# Fitting a nanobody to the helices of nucleoid-associated protein ER308_07785

A surface rich in methionine, leucine and glutamine poses a mixed chemical problem. Its flexible hydrocarbon side chains can be buried, but the polar groups between them need either water or a hydrogen-bond partner. The bacterial nucleoid-associated protein ER308_07785 offered such a site, spread over helices and the loops at either end of the sequence shown.

Target sequence: MDPQMMRQAQEMQAKLEQAQQQIAAADVSGSAGGGMVTVTLNGTGSEARAVEISPDVVDPEDVEMLQDLVVAAVNEALRAANEYEQDQLGGLAGELGLPPGMV

Starting nanobody: QVQLVESGGGLVQPRGSLRLSCAASGFTFYIIYISWYRQAPGKEREMVSTILAVNDYTNYSDSVKGRFTISRDNAKNTVYLHMNSLKPEDTAVYYCNAETLYGNPWGQGTQVTVSS

Co-folded model of the target and the binder:
Amino acid sequence: MDPQMMRQAQEMQAKLEQAQQQIAAADVSGSAGGGMVTVTLNGTGSEARAVEISPDVVDPEDVEMLQDLVVAAVNEALRAANEYEQDQLGGLAGELGLPPGMV
Amino acid sequence: QVQLVESGGGLVQPRGSLRLSCAASGFTFYIIYISWYRQAPGKEREMVSTILAVNDYTNYSDSVKGRFTISRDNAKNTVYLHMNSLKPEDTAVYYCNAETLYGNPWGQGTQVTVSS
């Protein structure tokens, strides 16, 4: 790779690293059961930050209901994080003069 | 998180042409550049051409310069290798590779055979 091409690749990598760090610092949440369980992930979906469970769904005689709500909340949070990351990267592509990406 | 799939290989006569495709999927915003490599039997894998994801910078090995052209179609998440004036020494498995923020995935390869 010639020196000019390498510099362009390094500049792009640095901008993407900075964008990824900003996205990873953000919080994104998903909920289930009308808010009875809420899961918070970071913006890249790589780290769980919090789980909030209403006492109203904590029933030792129906653990399966709570398990189902937790799964649903996690899946919603993962979907939200994916949307957040794609949205943020799309905005940064415009600011950096990048095409819409190879998505 | 990025997957690459090559296609378009085949058998071609000398001085013929082929177009290879490298389709990218997954988190493609993190791709910095895509390269074509090739590996002939008994030889080491060698770089053929590279294209940056965001502008017109391209690079070619001396052995293919003037005969091969790399290009991309961002709407299809695809990089192409247009191969012209093919020679028997171009016979190889052609691979695409991506430099990404998270790793350097490879495709599975596509066979190009130039017969006499």

Every structure and outcome here was computed, and none rests on a binding measurement. Residues are numbered sequentially along each chain, not by an antibody scheme. Each mutant carried a change in the nanobody and was compared with the parent, the best design up to that point.

## Asn59→Leu

Asn59, in CDR2, lay against the target's Met5. Replacing it with leucine was predicted to impair binding.

Leu59 kept that contact and also reached the target's Met1, while nanobody Phe29 lost the target's Gly101. Leucine beside methionine looks chemically sensible, and these contacts did not readily explain the decline. The starting design remained the parent.

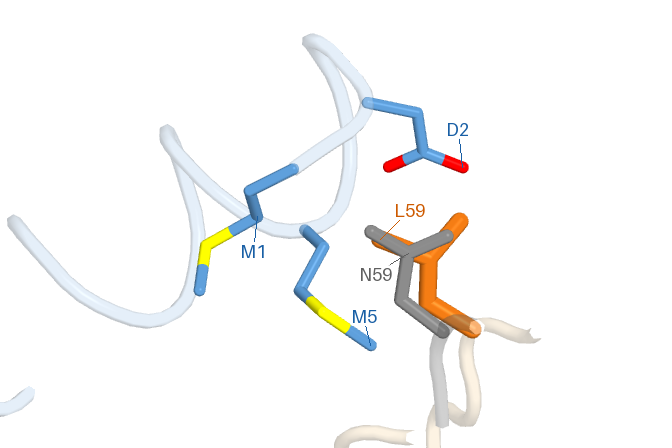
Asn59→Leu near target Met1, Asp2 and Met5, with the old side chain gray, the new one orange and target residues blue, as in all the close-ups. In every panel, a dashed line is a polar contact in that particular model; some don't hold up in repeat predictions, and the text doesn't count them.

## Asn55→Asp

Asn55 of CDR2 only grazed the target's Gln8. With aspartate there, predicted binding was about the same.

Asp55 was just as peripheral, so its charge could probably stay in water. A few contacts from nanobody Phe29 and Ile34 disappeared without evident cost. The change was not kept.

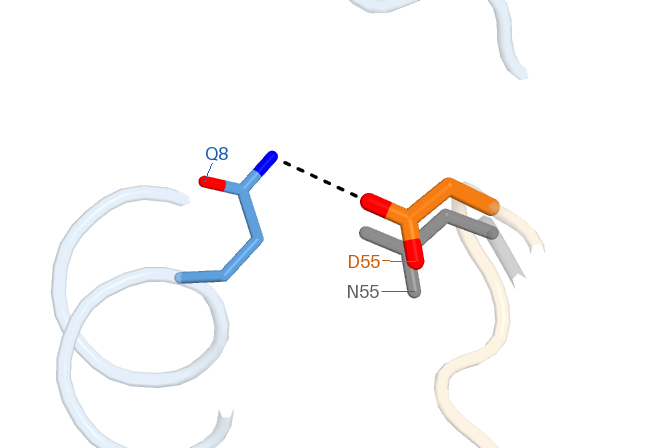
Asn55→Asp beside target Gln8.

## Leu52→Ile

Leu52, also in CDR2, rested on Met5, Gln8 and Ala9 of the target's first helix. Computed binding went down with isoleucine, and leucine stayed.

Ile52 no longer reached Gln8, and nanobody Phe29, Ile34 and Val54 each lost some contact. The two isomers are similarly hydrophobic, which points to shape: isoleucine branches closer to the backbone and may have fitted the helix less well.

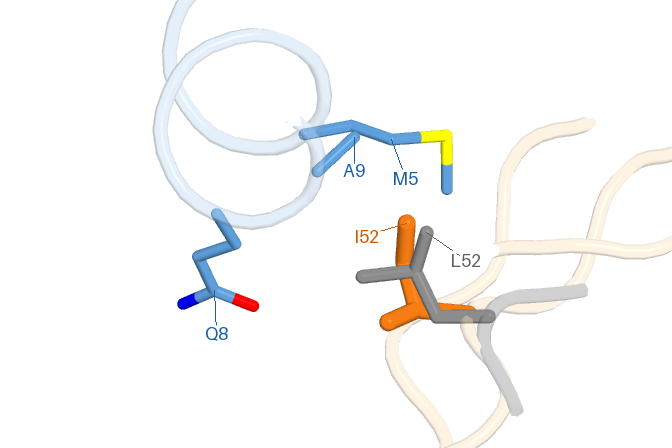
Leu52→Ile with target Met5, Gln8 and Ala9.

## Tyr102→Lys

In CDR3, Tyr102 formed a hydrogen bond with the target's Gln20. Lysine left predicted binding essentially unchanged and was not adopted.

Lys102 merely brushed Gln20, and nanobody Tyr30 lost contact with that residue too. The hydrogen bond was probably worth little, as is common where water can replace a lost partner.

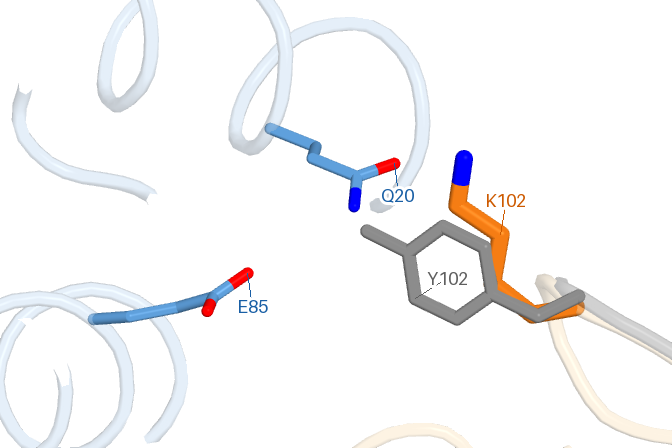
Tyr102→Lys near target Gln20 and Glu85.

## Phe29→Glu

Phe29 of CDR1 spread across the target's Leu89, Gly90, Pro100, Gly101 and Val103. Computed binding held roughly level when it became glutamate.

Glu29 retained only Leu89, and the nanobody's Tyr102 hydrogen bond also went. Much of the lost contact involved the target's C-terminal tail, which may be too mobile to reward it. The parent kept phenylalanine.

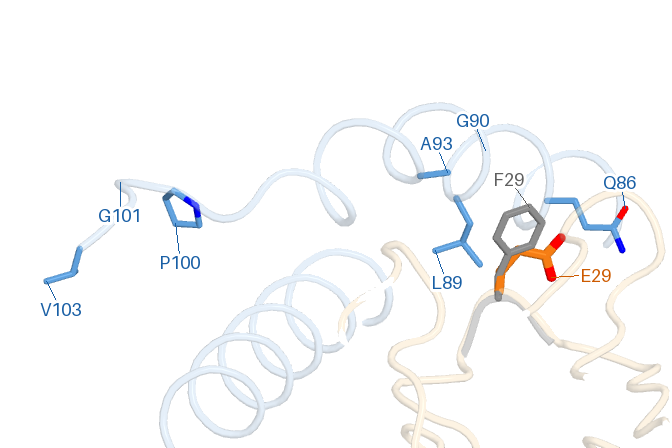
Phe29→Glu among target Gln86, Leu89, Gly90, Ala93, Pro100, Gly101 and Val103.

## Leu101→Ile

The CDR3 residue Leu101 touched the target's Leu16, Glu17 and Gln20. Isoleucine made no appreciable difference to predicted binding and was set aside.

Ile101 met the same partners. This stretch of helix apparently accepted either branching pattern, unlike the surface under nanobody position 52.

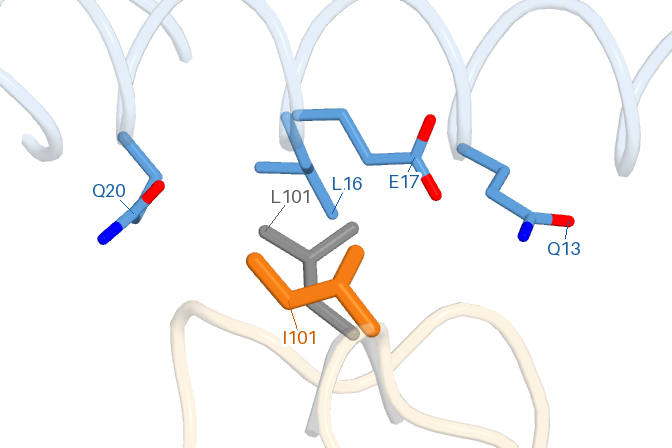
Leu101→Ile facing target Gln13, Leu16, Glu17 and Gln20.

## Val54→Trp

Val54, in CDR2, contacted the target's Met12, Leu98 and Pro99. Tryptophan was predicted to strengthen binding, and this mutant became the parent.

Trp54 kept Met12 and Leu98, gave up Pro99, and reached Leu16, Leu92 and Leu96 on the target. Its broad indole ring probably buried a hydrophobic patch that valine was too small to cover. The gain came despite loss of the hydrogen bond from nanobody Tyr102.

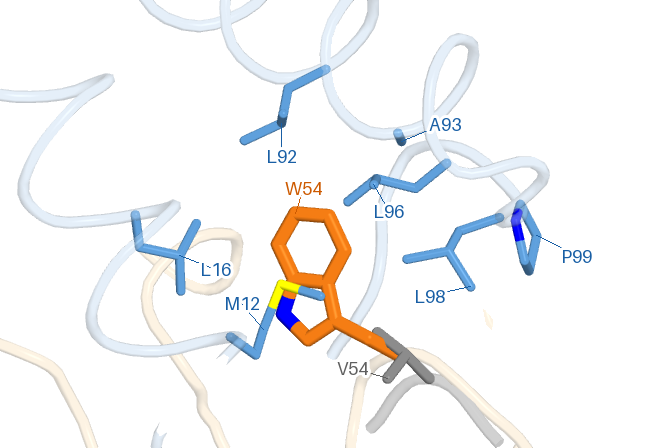
Val54→Trp amid target Met12, Leu16, Leu92, Ala93, Leu96, Leu98 and Pro99.

## Tyr57→Ser

In the Trp54 parent, Tyr57 of CDR2 lay along the target's Asp2, Gln4 and Met5, hydrogen bonding to Asp2. Predicted binding stayed much the same with serine.

Ser57 still touched Met5 and found a hydrogen bond to the target's Gln8. Either that compensated for the ring or the ring had contributed little. Tyrosine was retained.

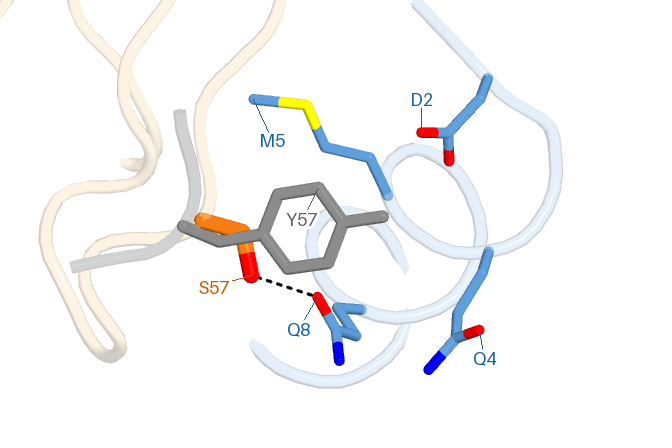
Tyr57→Ser with target Asp2, Gln4, Met5 and Gln8.

## Tyr102→Asn

By now, Tyr102 made only glancing contact with the target's Gln20. Asparagine neither raised nor lowered computed binding appreciably, so the parent stood.

Asn102 was equally marginal. Together with the lysine mutant, this suggested that the position sat outside the core of the interface.

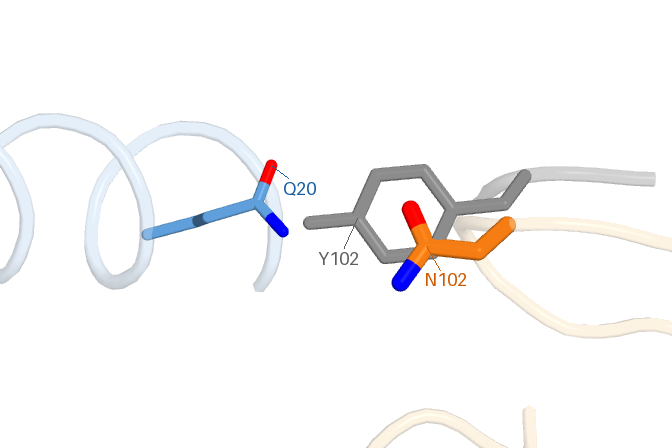
Tyr102→Asn beside target Gln20.

## Ile32→Gly

Ile32 of CDR1 sat against Ala9 and Gln13 on the target's first helix. With glycine, predicted binding was far weaker, and the change was discarded.

The complex could not be modelled with confidence, leaving no new contacts to interpret. Glycine removes the side chain and loosens the backbone, and either effect could have undermined the fit.

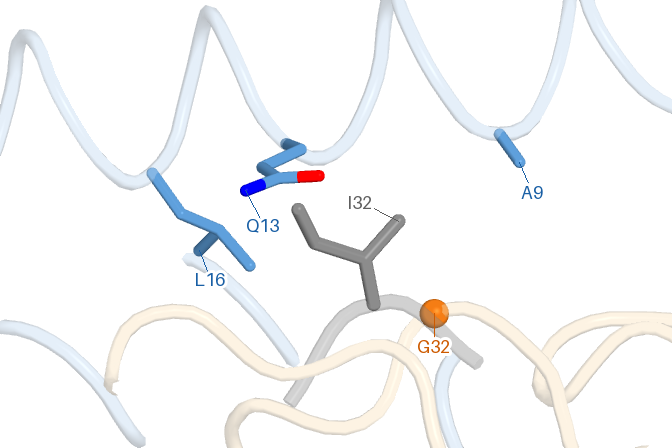
Position 32 for Ile32→Gly, with target Ala9, Gln13 and Leu16.

## Phe29→Asn

Phe29 touched the target's Leu89 and Gly90 in this parent. Exchanging it for asparagine had little effect on computed binding.

Asn29 kept Leu89, while nanobody Phe27 gained contact with the target's Glu85 and framework Asn74 with its Gly101. As with glutamate, the aromatic ring appeared dispensable, but removing it offered no advantage and it stayed.

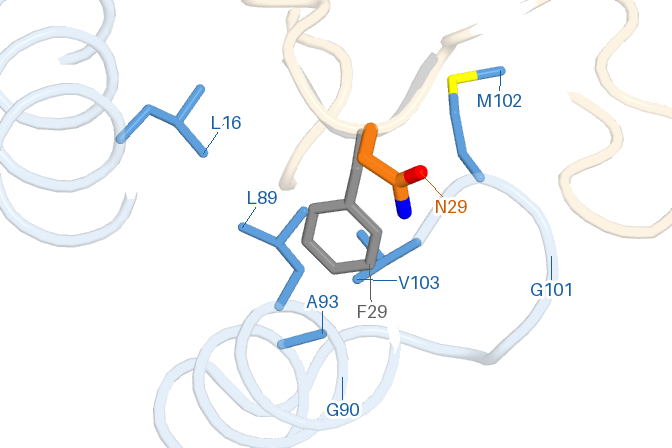
Phe29→Asn among target Leu16, Leu89, Gly90, Ala93, Gly101, Met102 and Val103.

## Tyr33→Ile

Tyr33, in CDR1, bridged the target's Met1 and Ala9. The isoleucine mutant was predicted to bind about as well as the parent and was not carried forward.

Ile33 held Ala9 but lost Met1. A chain's first residue is often mobile, so that contact may have mattered little.

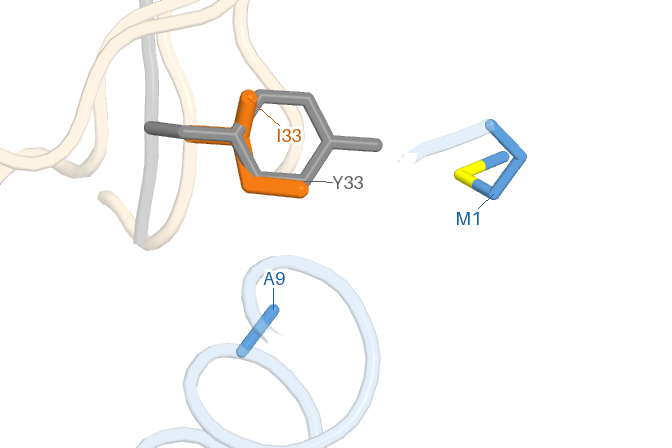
Tyr33→Ile with target Met1 and Ala9.

## Asn55→Thr

In the current parent, Asn55 made a hydrogen bond to the target's Gln8. Predicted binding was practically unaltered by threonine.

Thr55 only skimmed Gln8. Like the aspartate mutant, this suggested that the position did not depend on a particular polar group. Asparagine remained.

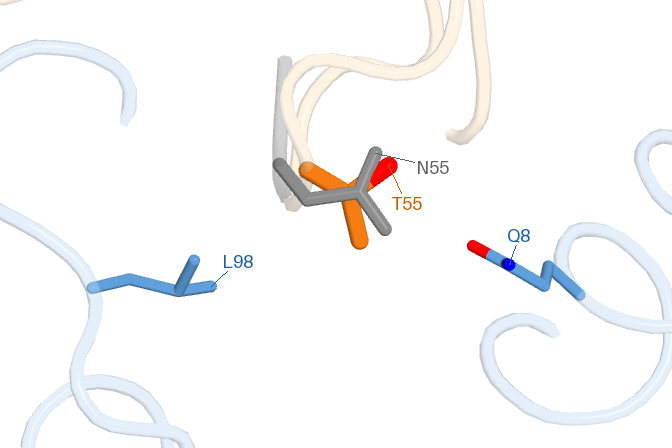
Asn55→Thr near target Gln8 and Leu98.

## Tyr57→Leu

Tyr57 still contacted the target's Asp2, Gln4 and Met5, with its hydrogen bond to Asp2. Computed binding was little changed by leucine, which was not kept.

Leu57 lay on the target's Gln4, Met5 and Gln8 without that bond, and nanobody Trp54 lost the target's Leu92 and Leu96. Since tyrosine, serine and leucine fared alike, the position seemed permissive.

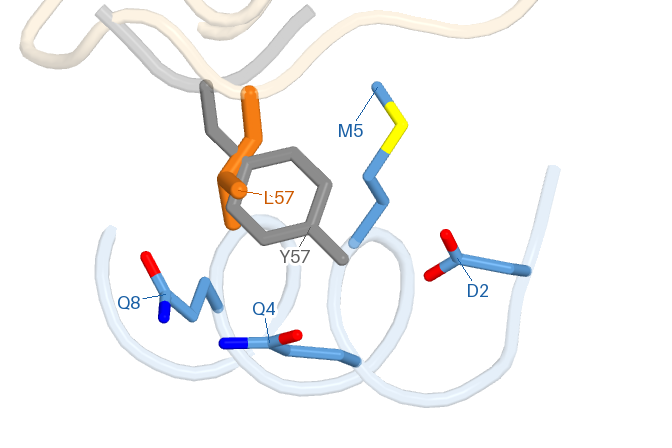
Tyr57→Leu with target Asp2, Gln4, Met5 and Gln8.

## Leu52→Phe

Leu52 continued to cover the target's Met5, Gln8 and Ala9. Phenylalanine gave similar predicted binding, and the parent was unchanged.

Phe52 preserved all those contacts, while gains and losses elsewhere may have cancelled. Like leucine, and unlike isoleucine, phenylalanine is unbranched at its first side-chain carbon and reached Gln8. That supported shape as the constraint here, although isoleucine had been tested on an earlier parent.

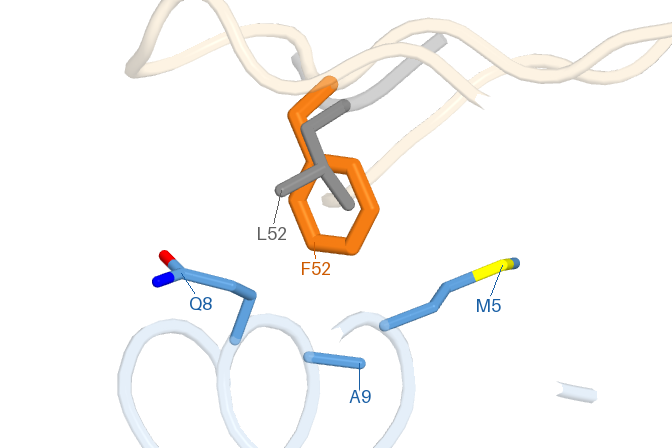
Leu52→Phe against target Met5, Gln8 and Ala9.

## Phe27→Ile

Phe27 of CDR1 had only a light contact with the target's Asn82. Isoleucine was predicted to improve binding, and the mutant, which also carried Trp54, became the parent.

Ile27 itself just brushed the target's Glu85 and Leu89. Elsewhere, nanobody Phe29 gained the target's Leu16 and Asn55 gained its Met12, while Trp54 lost its Leu92. The benefit was therefore probably indirect, with the smaller side chain perhaps letting CDR1 settle differently.

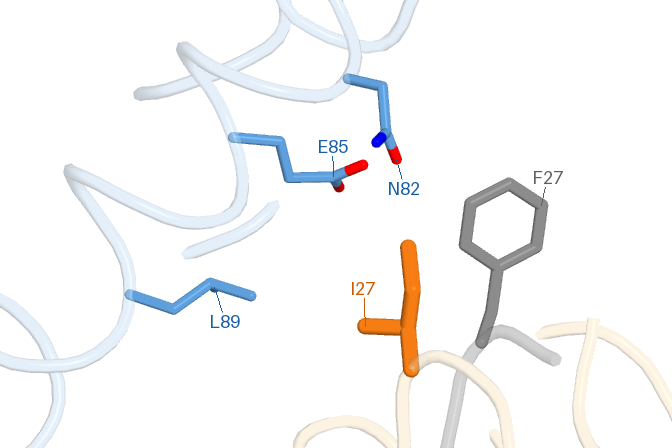
Phe27→Ile near target Asn82, Glu85 and Leu89.

## Ile32→Phe

Ile32 again rested on the target's Ala9 and Gln13. Computed binding went down sharply with phenylalanine, and isoleucine was retained.

Phe32 kept Gln13 but traded Ala9 for the target's Leu16. Nanobody Leu101 lost Leu16, and both Leu52 and Asn55 lost the target's Met12. New contacts from nanobody Thr28 and Leu101 did not compensate. The ring may have crowded its neighbors off the helix. Taken with the glycine mutant, this suggested a space that needed filling but had little room to spare.

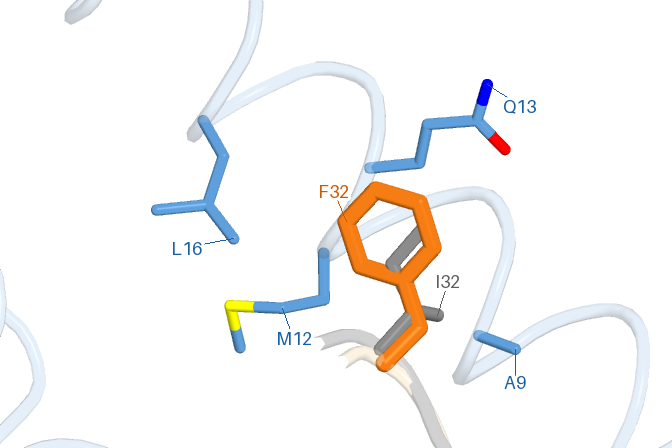
Ile32→Phe with target Ala9, Met12, Gln13 and Leu16.

## The resulting nanobody

The best design was Phe27→Ile/Val54→Trp. Its predicted binding was much stronger than that of the starting nanobody, with moderate confidence in the modelled interface.

Final sequence: QVQLVESGGGLVQPRGSLRLSCAASGITFYIIYISWYRQAPGKEREMVSTILAWNDYTNYSDSVKGRFTISRDNAKNTVYLHMNSLKPEDTAVYYCNAETLYGNPWGQGTQVTVSS

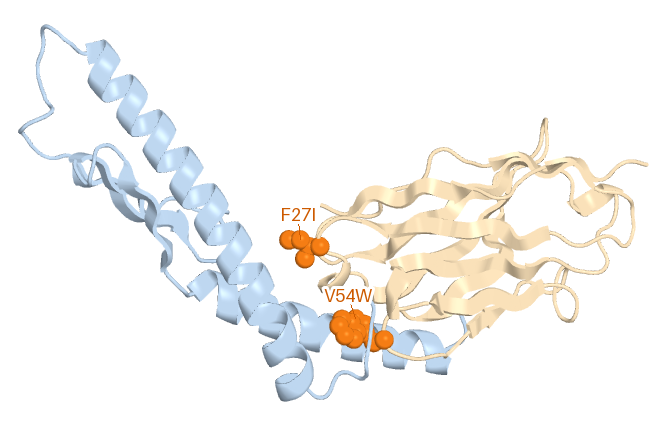
The whole final complex, with the target pale blue, the nanobody pale orange and the side chains that differ from the start as orange spheres.

## What the target wants from a binder

The predictions favored close hydrophobic contact along the target's first helix, from Met5 to Leu16. Nanobody position 32 was the most sensitive, preferring the medium-sized isoleucine against target Ala9 and Gln13. Position 54 favored a large aromatic side chain, with tryptophan linking target Met12 and Leu16 to Ala93, Leu98, Pro99 and Gly101 in the final model. Position 52 accepted leucine or phenylalanine, and position 27 did better with isoleucine than phenylalanine, probably through its effect on neighbors.

Nanobody positions 29, 33, 55, 57, 101 and 102 tolerated the substitutions tried, and the hydrogen bonds from 55, 57 and 102 appeared expendable. Tyr30 and the framework residues touching the target's tail were never varied, so their importance remained unknown.

The changes to avoid, by these predictions, were glycine or phenylalanine at 32, isoleucine at 52 and leucine at 59. Added hydrophobicity alone was not enough: the models favored side chains whose size and branching suited the space available.